# Substitutions in a minibinder directed at MjaVIP

The target is the putative type II restriction enzyme MjaVIP (mjaVIRP) from *Methanocaldococcus jannaschii*.

Target sequence: MLHFGGFIMEINHISKILEKEREEYIRNKVEEYLKQGFSKDDAVNKANQSWRTYIGHRIQDVIYNLLKKFLKDSGLKVTTDKALNNRNLPEELDKVKRLIAINYGEYLFLPDADVIVYKVENNDIKIIAIISVKNSFRERRFETTYWKLKLKESPVTSHIKVFLATPDKDNEISYKCPNGKPKKMRIILEYELDGIYFLKEDFEETEKAKHFGKIVEDIIEISKKL

Starting minibinder sequence: SDLEERAEMLIEFAEYLIRLAEELLEEGRPEFAIEWLKIAVRFLQLALELARKNNLDELAERIEKLIERAKELIERAEKIKES

In silico complex, binder last:
């Protein structure tokens, strides 16, 4: 089993890089929008919106590449929802797409999963886990739990683990309330999901809420049981 | 399970981070490139530790060259940041 004490520490430094990028990105974007004639308040709002799009793509790319590199020697493969939406899918990815699709009567939808982990055994494909990447929880707070509940409704997809990966920079789920009780959003996410993986150092750690560096080991262990 | 396999995983991820940093340098974002390069060096140092503990001399030499390359990129990025 892969055991990386130093690996976990280095993964936590990624969250520090992301925070430094935020500060400079927003400063530059505000300056750009002000030059375009926007008010200060509008420039700040637009810069923050621009950052959310930018960082979402950056975090997904880093997570995709991390999982792809660290899972391959365990016989695990990694793809993305973007790759599955291409019109010219290789046969293997077309099978992955069909195996994760959710039935809505006459229609089939892909869950909004950012990163998908699967394995191939005896020419069969088994989906192991999906990872949803959330930078903040201001909009669509429970989208990931919705997809978990939908996947549980079918025996074909009920085994799929659903994880949330987040820097949680606004501390919406990281800490308890002043009265010592977990925040309501944290309670619901932790109860419904199979794990929450934080891209930061400081948060209330539990059996399901862990440092992001633990995700590789957890996925490998899950794959051995399928 | 093999310590060589662990080192290769660390190396491959570090190489990805170096490529990410090179893209950022081409985009004129040296301060971001420097931070990603520092993380790449840390992963390479972990891989080097594994290689040395297991007397994998050829692998260790390869890793040392990658660290040197990453540090040279950091130096270039620092000069770009200051100009």
């Amino acid at each position: 089993m892969l055991h990386f004490g130093g690996f976990i520490m280095e993964i936590n430094h990624i969250s520090k890089i992301l925070e430094k990028e935020r500060e400079e990105y927003i400063r530059n974007k505000v300056e750009e929008y002000l030059k375009q004639g926007f008010s200060k308040d509008d420039a700040v709002n637009k810069a923050n919106q621009s950052w959310r799009t930018y960082i979402g793509h950056r975090i997904q790319d880093v997570i995709y590449n991390l999982l792809k590199k660290f899972l391959k020697d365990s016989g695990l493969k990694v793809t993305t929802d973007k790759a599955l939406n291409n019109r010219n899918l290789p046969e293997e990815l077309d099978k992955v797409k069909r195996l994760i699709a959710i039935n809505y009567g006459e229609y089939l939808f892909l869950p909004d999963a950012d990163v998908i982990v699967y394995k191939v055994e005896n020419n069969d494909i088994k989906i192991i886990a999906i990872i949803s990447v959330k930078n903040s929880f201001r909009e669509r707070r429970f989208e990931t739990t919705y997809w978990k509940l939908k996947l549980k409704e079918s025996p074909v997809t009920s085994h799929i683990k659903v994880f949330l990966a987040t820097p949680d920079k606004d501390n919406e789920i990281s800490y308890k309330c002043p009265n010592g009780k977990p925040k309501k959003m944290r309670i619901i996410l932790e109860y419904e999901l199979d794990g929450i993986y934080f891209l930061k150092e400081d948060f209330e750690e539990t059996e399901k809420a862990k440092h992001f560096g633990k995700i590789v080991e957890d996925i490998i262990e899950i794959s051995k049981k399928l | 399970s093999d310590l060589e396999e662990r080192a290769e995983m660390l190396i491959e991820f570090a190489e990805y981070l170096i490529r990410l940093a090179e893209e950022l340098l081409e985009e004129g974002r040296p301060e971001f490139a420097i931070e990603w390069l520092k993380i790449a060096v840390r992963f390479l140092q972990l891989a080097l530790e594994l290689a040395r503990k297991n007397n994998l001399d050829e692998l260790a030499e390869r890793i040392e060259k990658l660290i040197e390359r990453a540090k040279e990129l950091i130096e270039r990025a620092e000069k770009i940041k200051e100009s």

All structures and outcomes described here are computational predictions, and none has been measured.

## Step 1. M9H, Y16V and I39F

The binder substitutions M9H, Y16V and I39F are predicted to destabilize the complex severely, so the starting design remains the template, the best design so far. In it, Met9 rests against target Phe70 and Asp73, and Ile39 against target His13 and Ile17. Binder Tyr16 hydrogen-bonds to target Asp61 and covers Val62 and Asn65. Valine lacks both the hydroxyl and the reach of tyrosine, but the variant cannot be placed reliably, so the cause is uncertain.

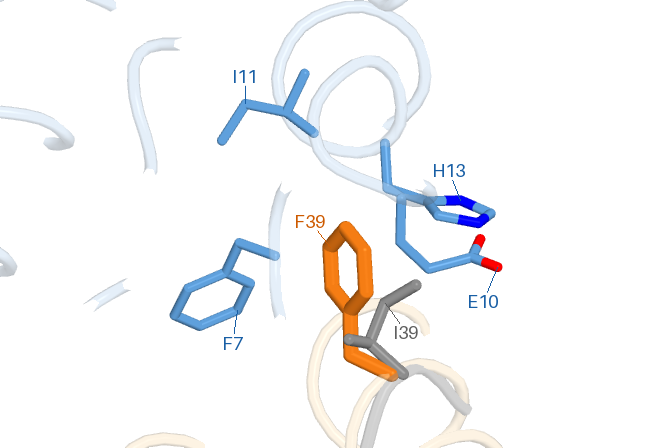
I39F near target Phe7, Glu10, Ile11 and His13, with the old binder laid onto the new pose (old side chain gray, new orange, target residues blue). Throughout, dashed lines are the polar contacts of just the one model drawn; the description keeps to bonds found in a majority of the models.

## Step 2. R29I, F32H and L46F

Together, R29I, F32H and L46F are computed to be highly unfavorable, and the template stands. The binder's loop residue Arg29 originally hydrogen-bonds to target Tyr54, while Phe32 lies against target Glu21 and Glu24, and Leu46 against target Gly6. An isoleucine side chain cannot supply that hydrogen bond, although without a dependable structure no single substitution can be blamed.

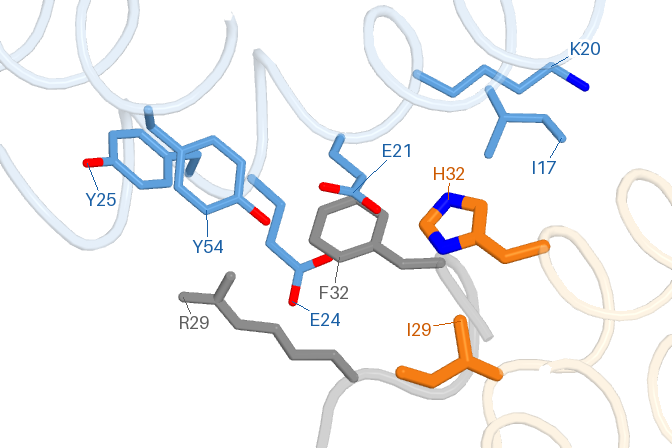
F32H and R29I, with target Glu21, Glu24, Tyr25 and Tyr54.

## Step 3. E5K, E31K and I39F

The combination of E5K, E31K and I39F is predicted to strengthen binding greatly and becomes the template. Binder Glu5 and Glu31 start out beside like charges, target Asp73 and Glu24 respectively. Lys5 only grazes Asp73, whereas Lys31 forms a salt bridge with Glu24. On the binder's second helix, Phe39 keeps the contacts with target His13 and Ile17 and adds Glu10 and Ile14. Relief of repulsion and broader packing may both contribute. Evidently I39F need not cause the loss seen in step 1.

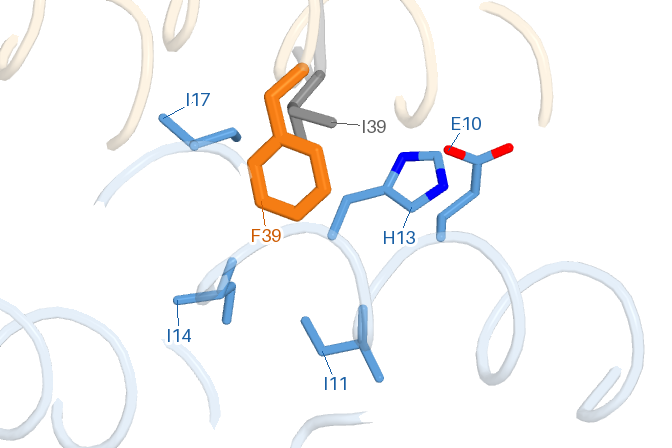
I39F among target Glu10, His13, Ile14 and Ile17.

## Step 4. E8R and F39M

With E8R and F39M, predicted binding is essentially unchanged, and the template is kept. Binder position 8 makes no lasting contact as either glutamate or arginine. Met39 gives up target Glu10 but still covers His13, Ile14 and Ile17, while binder Glu35 regains target Ile17 and binder Trp36 regains target Ile14. Neighbors thus seem able to compensate for the missing ring.

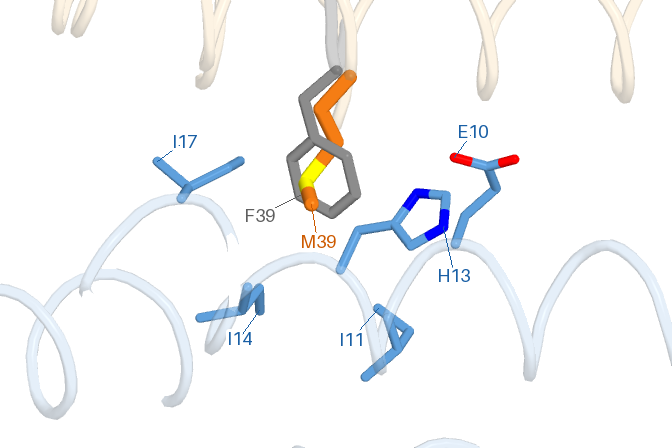
F39M beside target Glu10, His13, Ile14 and Ile17.

## Step 5. M9L, F39M and F43I

M9L, F39M and F43I are predicted to weaken binding and are not retained. Leu9 holds target Phe70 but loses Asp73, and Met39 loses target His13. Binder Phe43 spans target Phe7, Glu10 and Ile11, whereas Ile43 falls short of Ile11. The shorter, branched side chain may cover this largely hydrophobic patch less well, though packing thins at all three sites.

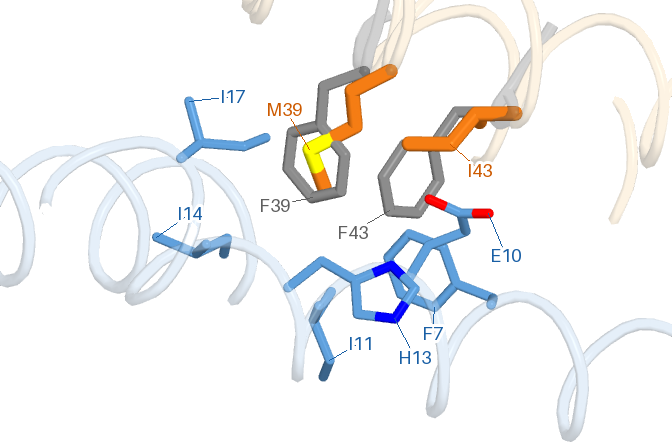
F39M and F43I, with target Phe7, Glu10, Ile11, His13 and Ile17.

## Step 6. M9I and F39M

The pair M9I and F39M is computed to be slightly unfavorable, leaving the template in place. Like leucine, Ile9 touches target Phe70 without reaching Asp73, and Met39 now meets only target Ile14 and Ile17. Since F39M is part of a neutral change in step 4, the shorter side chain at position 9 is the likelier cause.

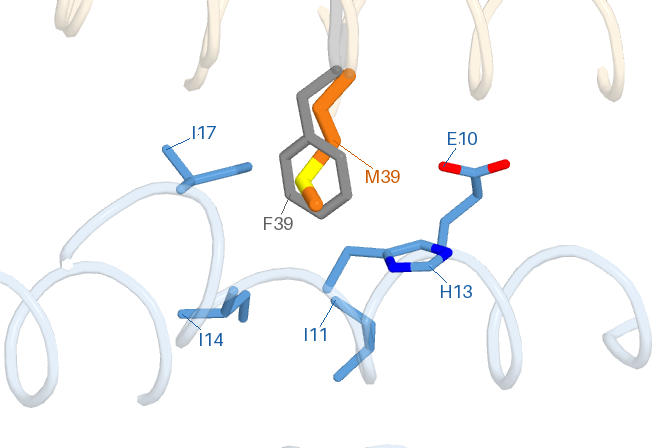
F39M shown with target His13, Ile14 and Ile17.

## Step 7. E12W

On its own, E12W is computed to be neutral and is not adopted. Glu12, on the binder's first helix, lies against target Lys69 and forms a salt bridge with Lys72. Tryptophan keeps Lys69 and spreads onto target Asn65 and Leu66, and binder Lys5 gains a salt bridge to target Asp73. These gains appear roughly to offset the lost ion pair and some lost packing nearby.

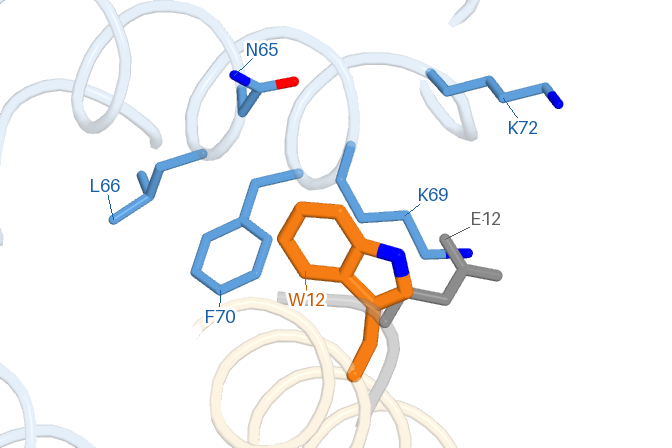
E12W alongside target Asn65, Leu66, Lys69 and Lys72.

## Step 8. M9K, F39L and L46M

M9K, F39L and L46M are predicted to stabilize the complex, and all three enter the template. Lys9 preserves methionine's contacts with target Phe70 and Asp73 and adds a salt bridge to the latter: a hydrocarbon stem with a charged tip suits a ring next to an acid. Leu39 touches only target Glu10 and Ile17, but binder Trp36 recovers target Ile14. Met46 extends beyond target Gly6 to Phe7 and Glu10. The individual contributions cannot be separated.

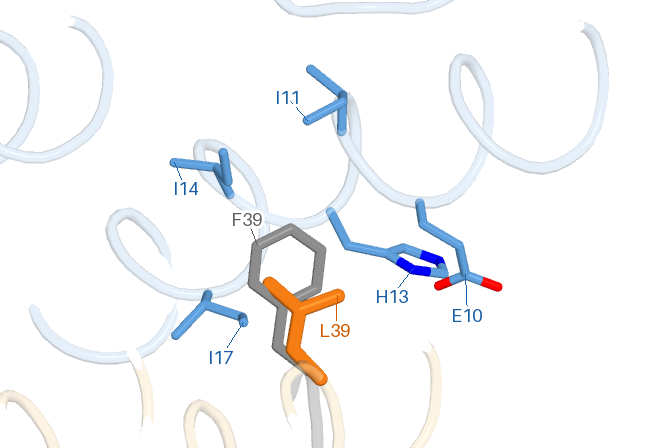
F39L near target Glu10, His13, Ile14 and Ile17.

## Step 9. F32Y

F32Y leaves predicted binding about where it was, so the template keeps Phe32. Either ring lies against target Lys20 and Glu21, and tyrosine also contacts and hydrogen-bonds to target Glu24. Such a bond may bring little net gain because both partners must give up interactions with water to form it.

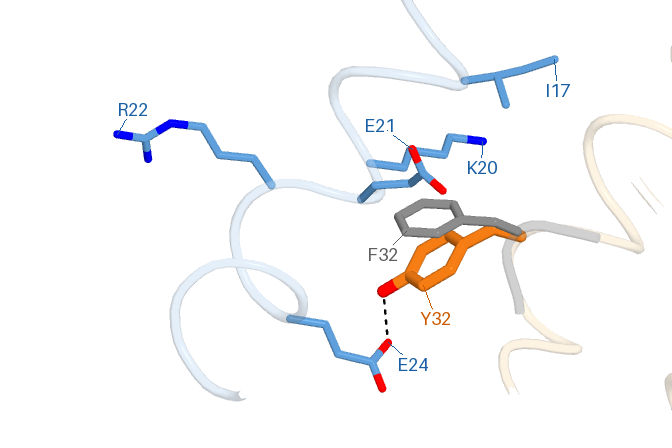
F32Y next to target Lys20, Glu21 and Glu24.

## Step 10. K9Q and E35L

Introducing K9Q with E35L is predicted to diminish binding, and the template is unchanged. Gln9 stays against target Phe70 but trades the salt bridge with Asp73 for a hydrogen bond. Leu35 contacts target His13, Ile14 and Ile17 at the cost of glutamate's salt bridge to target Lys20. The lost ion pairs may outweigh the added packing, though the binder also shifts on the target, which complicates the comparison.

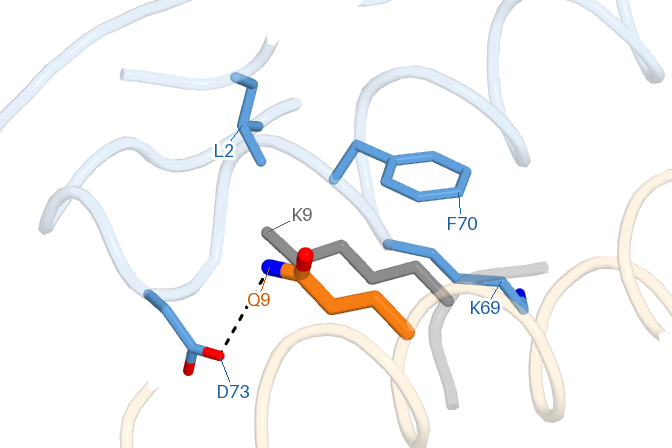
K9Q with target Leu2, Lys69, Phe70 and Asp73.

## Step 11. K9Q and F43Y

Paired with F43Y, K9Q is computed to be unfavorable, and the variant is set aside. Gln9 again hydrogen-bonds to target Asp73 in place of the salt bridge. Tyr43 hydrogen-bonds to the target backbone at Phe7 and Ile11 but loses phenylalanine's packing against Ile11. A hydroxyl may be poorly suited to this nonpolar patch, where the helical backbone already has hydrogen-bonding partners.

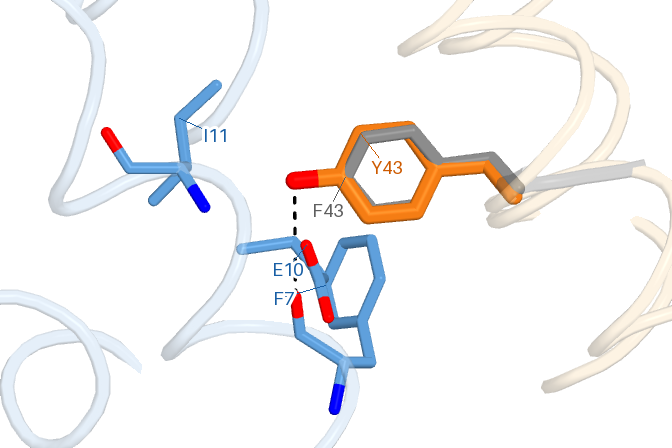
F43Y beside target Phe7, Glu10 and Ile11.

## Step 12. K5H and K9Q

K5H and K9Q together are predicted to boost binding, giving a new template. His5 settles against target Asp73, which Lys5 only brushed. Gln9 gives up the salt bridge, remains on target Phe70 and hydrogen-bonds to its backbone, near the end of a helix where carbonyls often lack partners. Either substitution may supply the gain. Glutamine is clearly acceptable here, which casts suspicion on E35L and F43Y in steps 10 and 11.

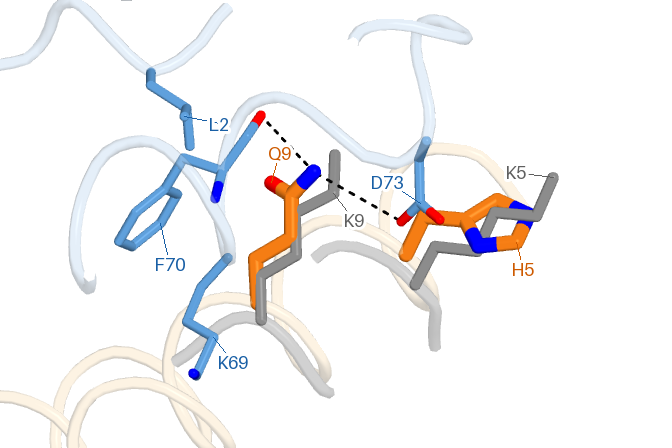
K9Q and K5H near target Lys69, Phe70 and Asp73.

## Step 13. R6F, R29F and F32N

The set R6F, R29F and F32N is predicted to destabilize the complex and is dropped. Phe6 touches target Leu2, His3 and Phe70 but loses arginine's hydrogen bond to the backbone of target Met1. Phe29 exchanges a salt bridge with target Glu21 for contact with Glu24, Tyr25 and Asn28. Asn32 hydrogen-bonds to target Glu21 and Glu24 but leaves Lys20. The new contacts apparently do not repay the loss of the arginines' polar bonds and the Phe32 ring.

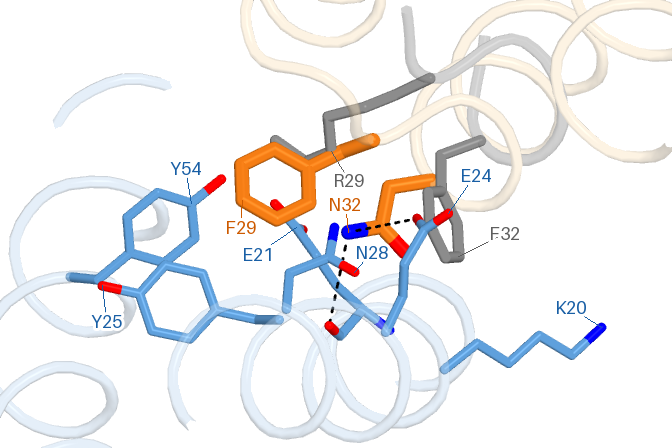
F32N and R29F among target Lys20, Glu21, Glu24, Tyr25 and Asn28.

## Step 14. H5K, E27D and K31R

H5K, E27D and K31R are computed to be slightly favorable and are carried into the template. Lys5 lies against target Asp73 as histidine did, and neither acid at binder position 27 has a persistent partner. Arg31, like the lysine it replaces, only skims target Glu24. The contacts do not explain this small gain.

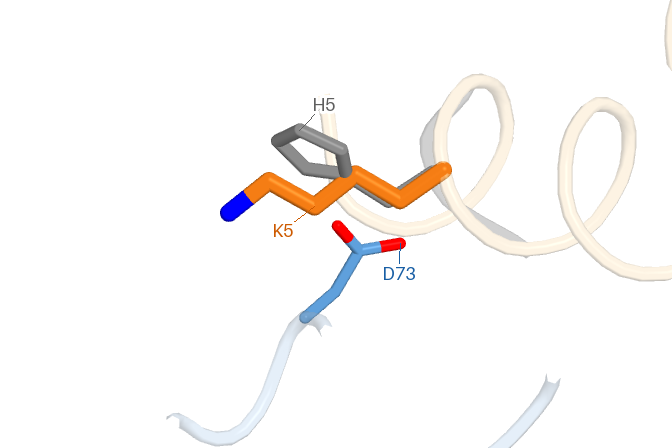
H5K next to target Asp73.

## Step 15. K5Y, D27E and R31K

Combining K5Y with the reversions D27E and R31K is predicted to weaken binding, so the template holds. Tyr5 retains contact with target Asp73 but offers it no positive charge. Glu27 has no stable contact, and Lys31 forms a salt bridge with target Glu24, while binder Phe32 loses target Lys20. A new ion pair is therefore no guarantee of improvement.

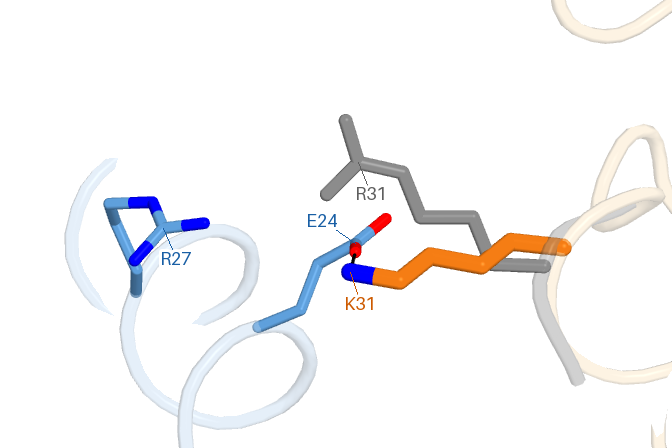
R31K with target Glu24 and Arg27.

## Step 16. D27E, R31K and F43W

D27E, R31K and F43W are predicted to diminish binding sharply and are rejected. Glu27 again has no steady partner, and Lys31 pairs with target Glu24. Trp43 keeps target Phe7, Glu10 and Ile11 and also reaches Leu66 and Phe70. However, binder Lys5, Phe13 and Arg29 lose their contacts with target Asp73, Phe70 and Tyr54, respectively. The bulky indole may be crowding Phe13 and disturbing the fit farther away.

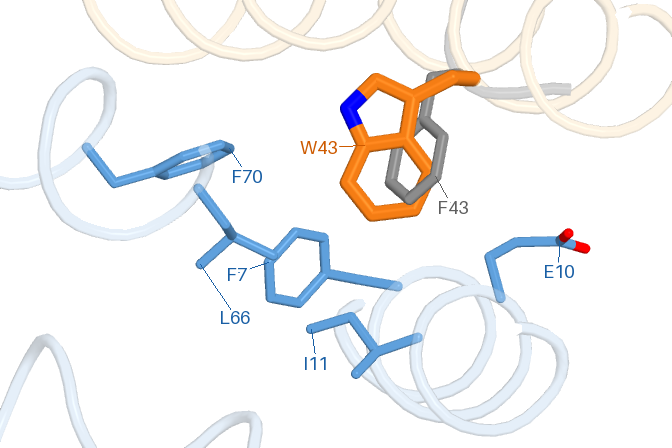
F43W among target Phe7, Glu10, Ile11, Leu66 and Phe70.

## Step 17. K5R, D27E and R31K

No appreciable change in binding is predicted for K5R, D27E and R31K, and the template stays. Arg5 meets target Asp73 as lysine does, Glu27 remains unengaged, and Lys31 scarcely reaches target Glu24. This variant differs from that of step 15 only at position 5, so arginine is favored over tyrosine there, plausibly for its charge. The tolerated reversions also implicate F43W in step 16.

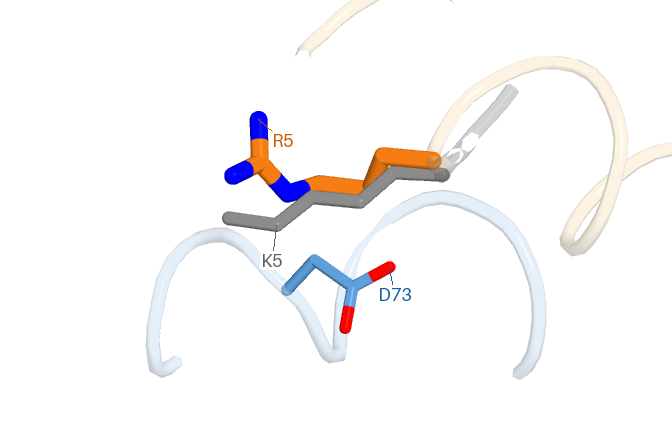
K5R beside target Asp73.

## What the target asks of a binder

The best design is that of step 14, which carries E5K, M9Q, E27D, E31R, I39L and L46M. Together these are predicted to strengthen binding greatly relative to the start.

Final sequence: SDLEKRAEQLIEFAEYLIRLAEELLEDGRPRFAIEWLKLAVRFLQMALELARKNNLDELAERIEKLIERAKELIERAEKIKES

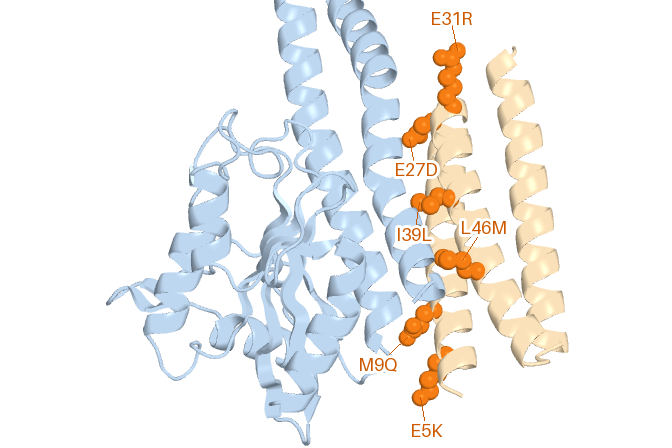
The final complex, with the target pale blue, the binder pale orange and side chains that differ from the start as orange spheres.

The predictions favor a hydrophobic center of well-matched size. Binder Leu10, Phe13 and Tyr16 cover target Val62, Leu66 and Phe70, while binder Trp36, Leu39, Phe43 and Met46 follow the target helix from Phe7 to Leu18. Position 39 accepts several nonpolar side chains. Position 43 appears to need phenylalanine, since variants with isoleucine, tyrosine or especially tryptophan all fare worse, albeit alongside other substitutions.

At the edges, the predictions favor lysine, arginine or histidine at binder position 5, lysine or glutamine at 9, a basic residue at 31 and phenylalanine or tyrosine at 32. They also support keeping binder Tyr16, Arg29 and Glu35, though none is tested alone. They argue against placing acids opposite target Glu24 and Asp73, and against adding bulk or hydrogen bonds at the expense of existing packing.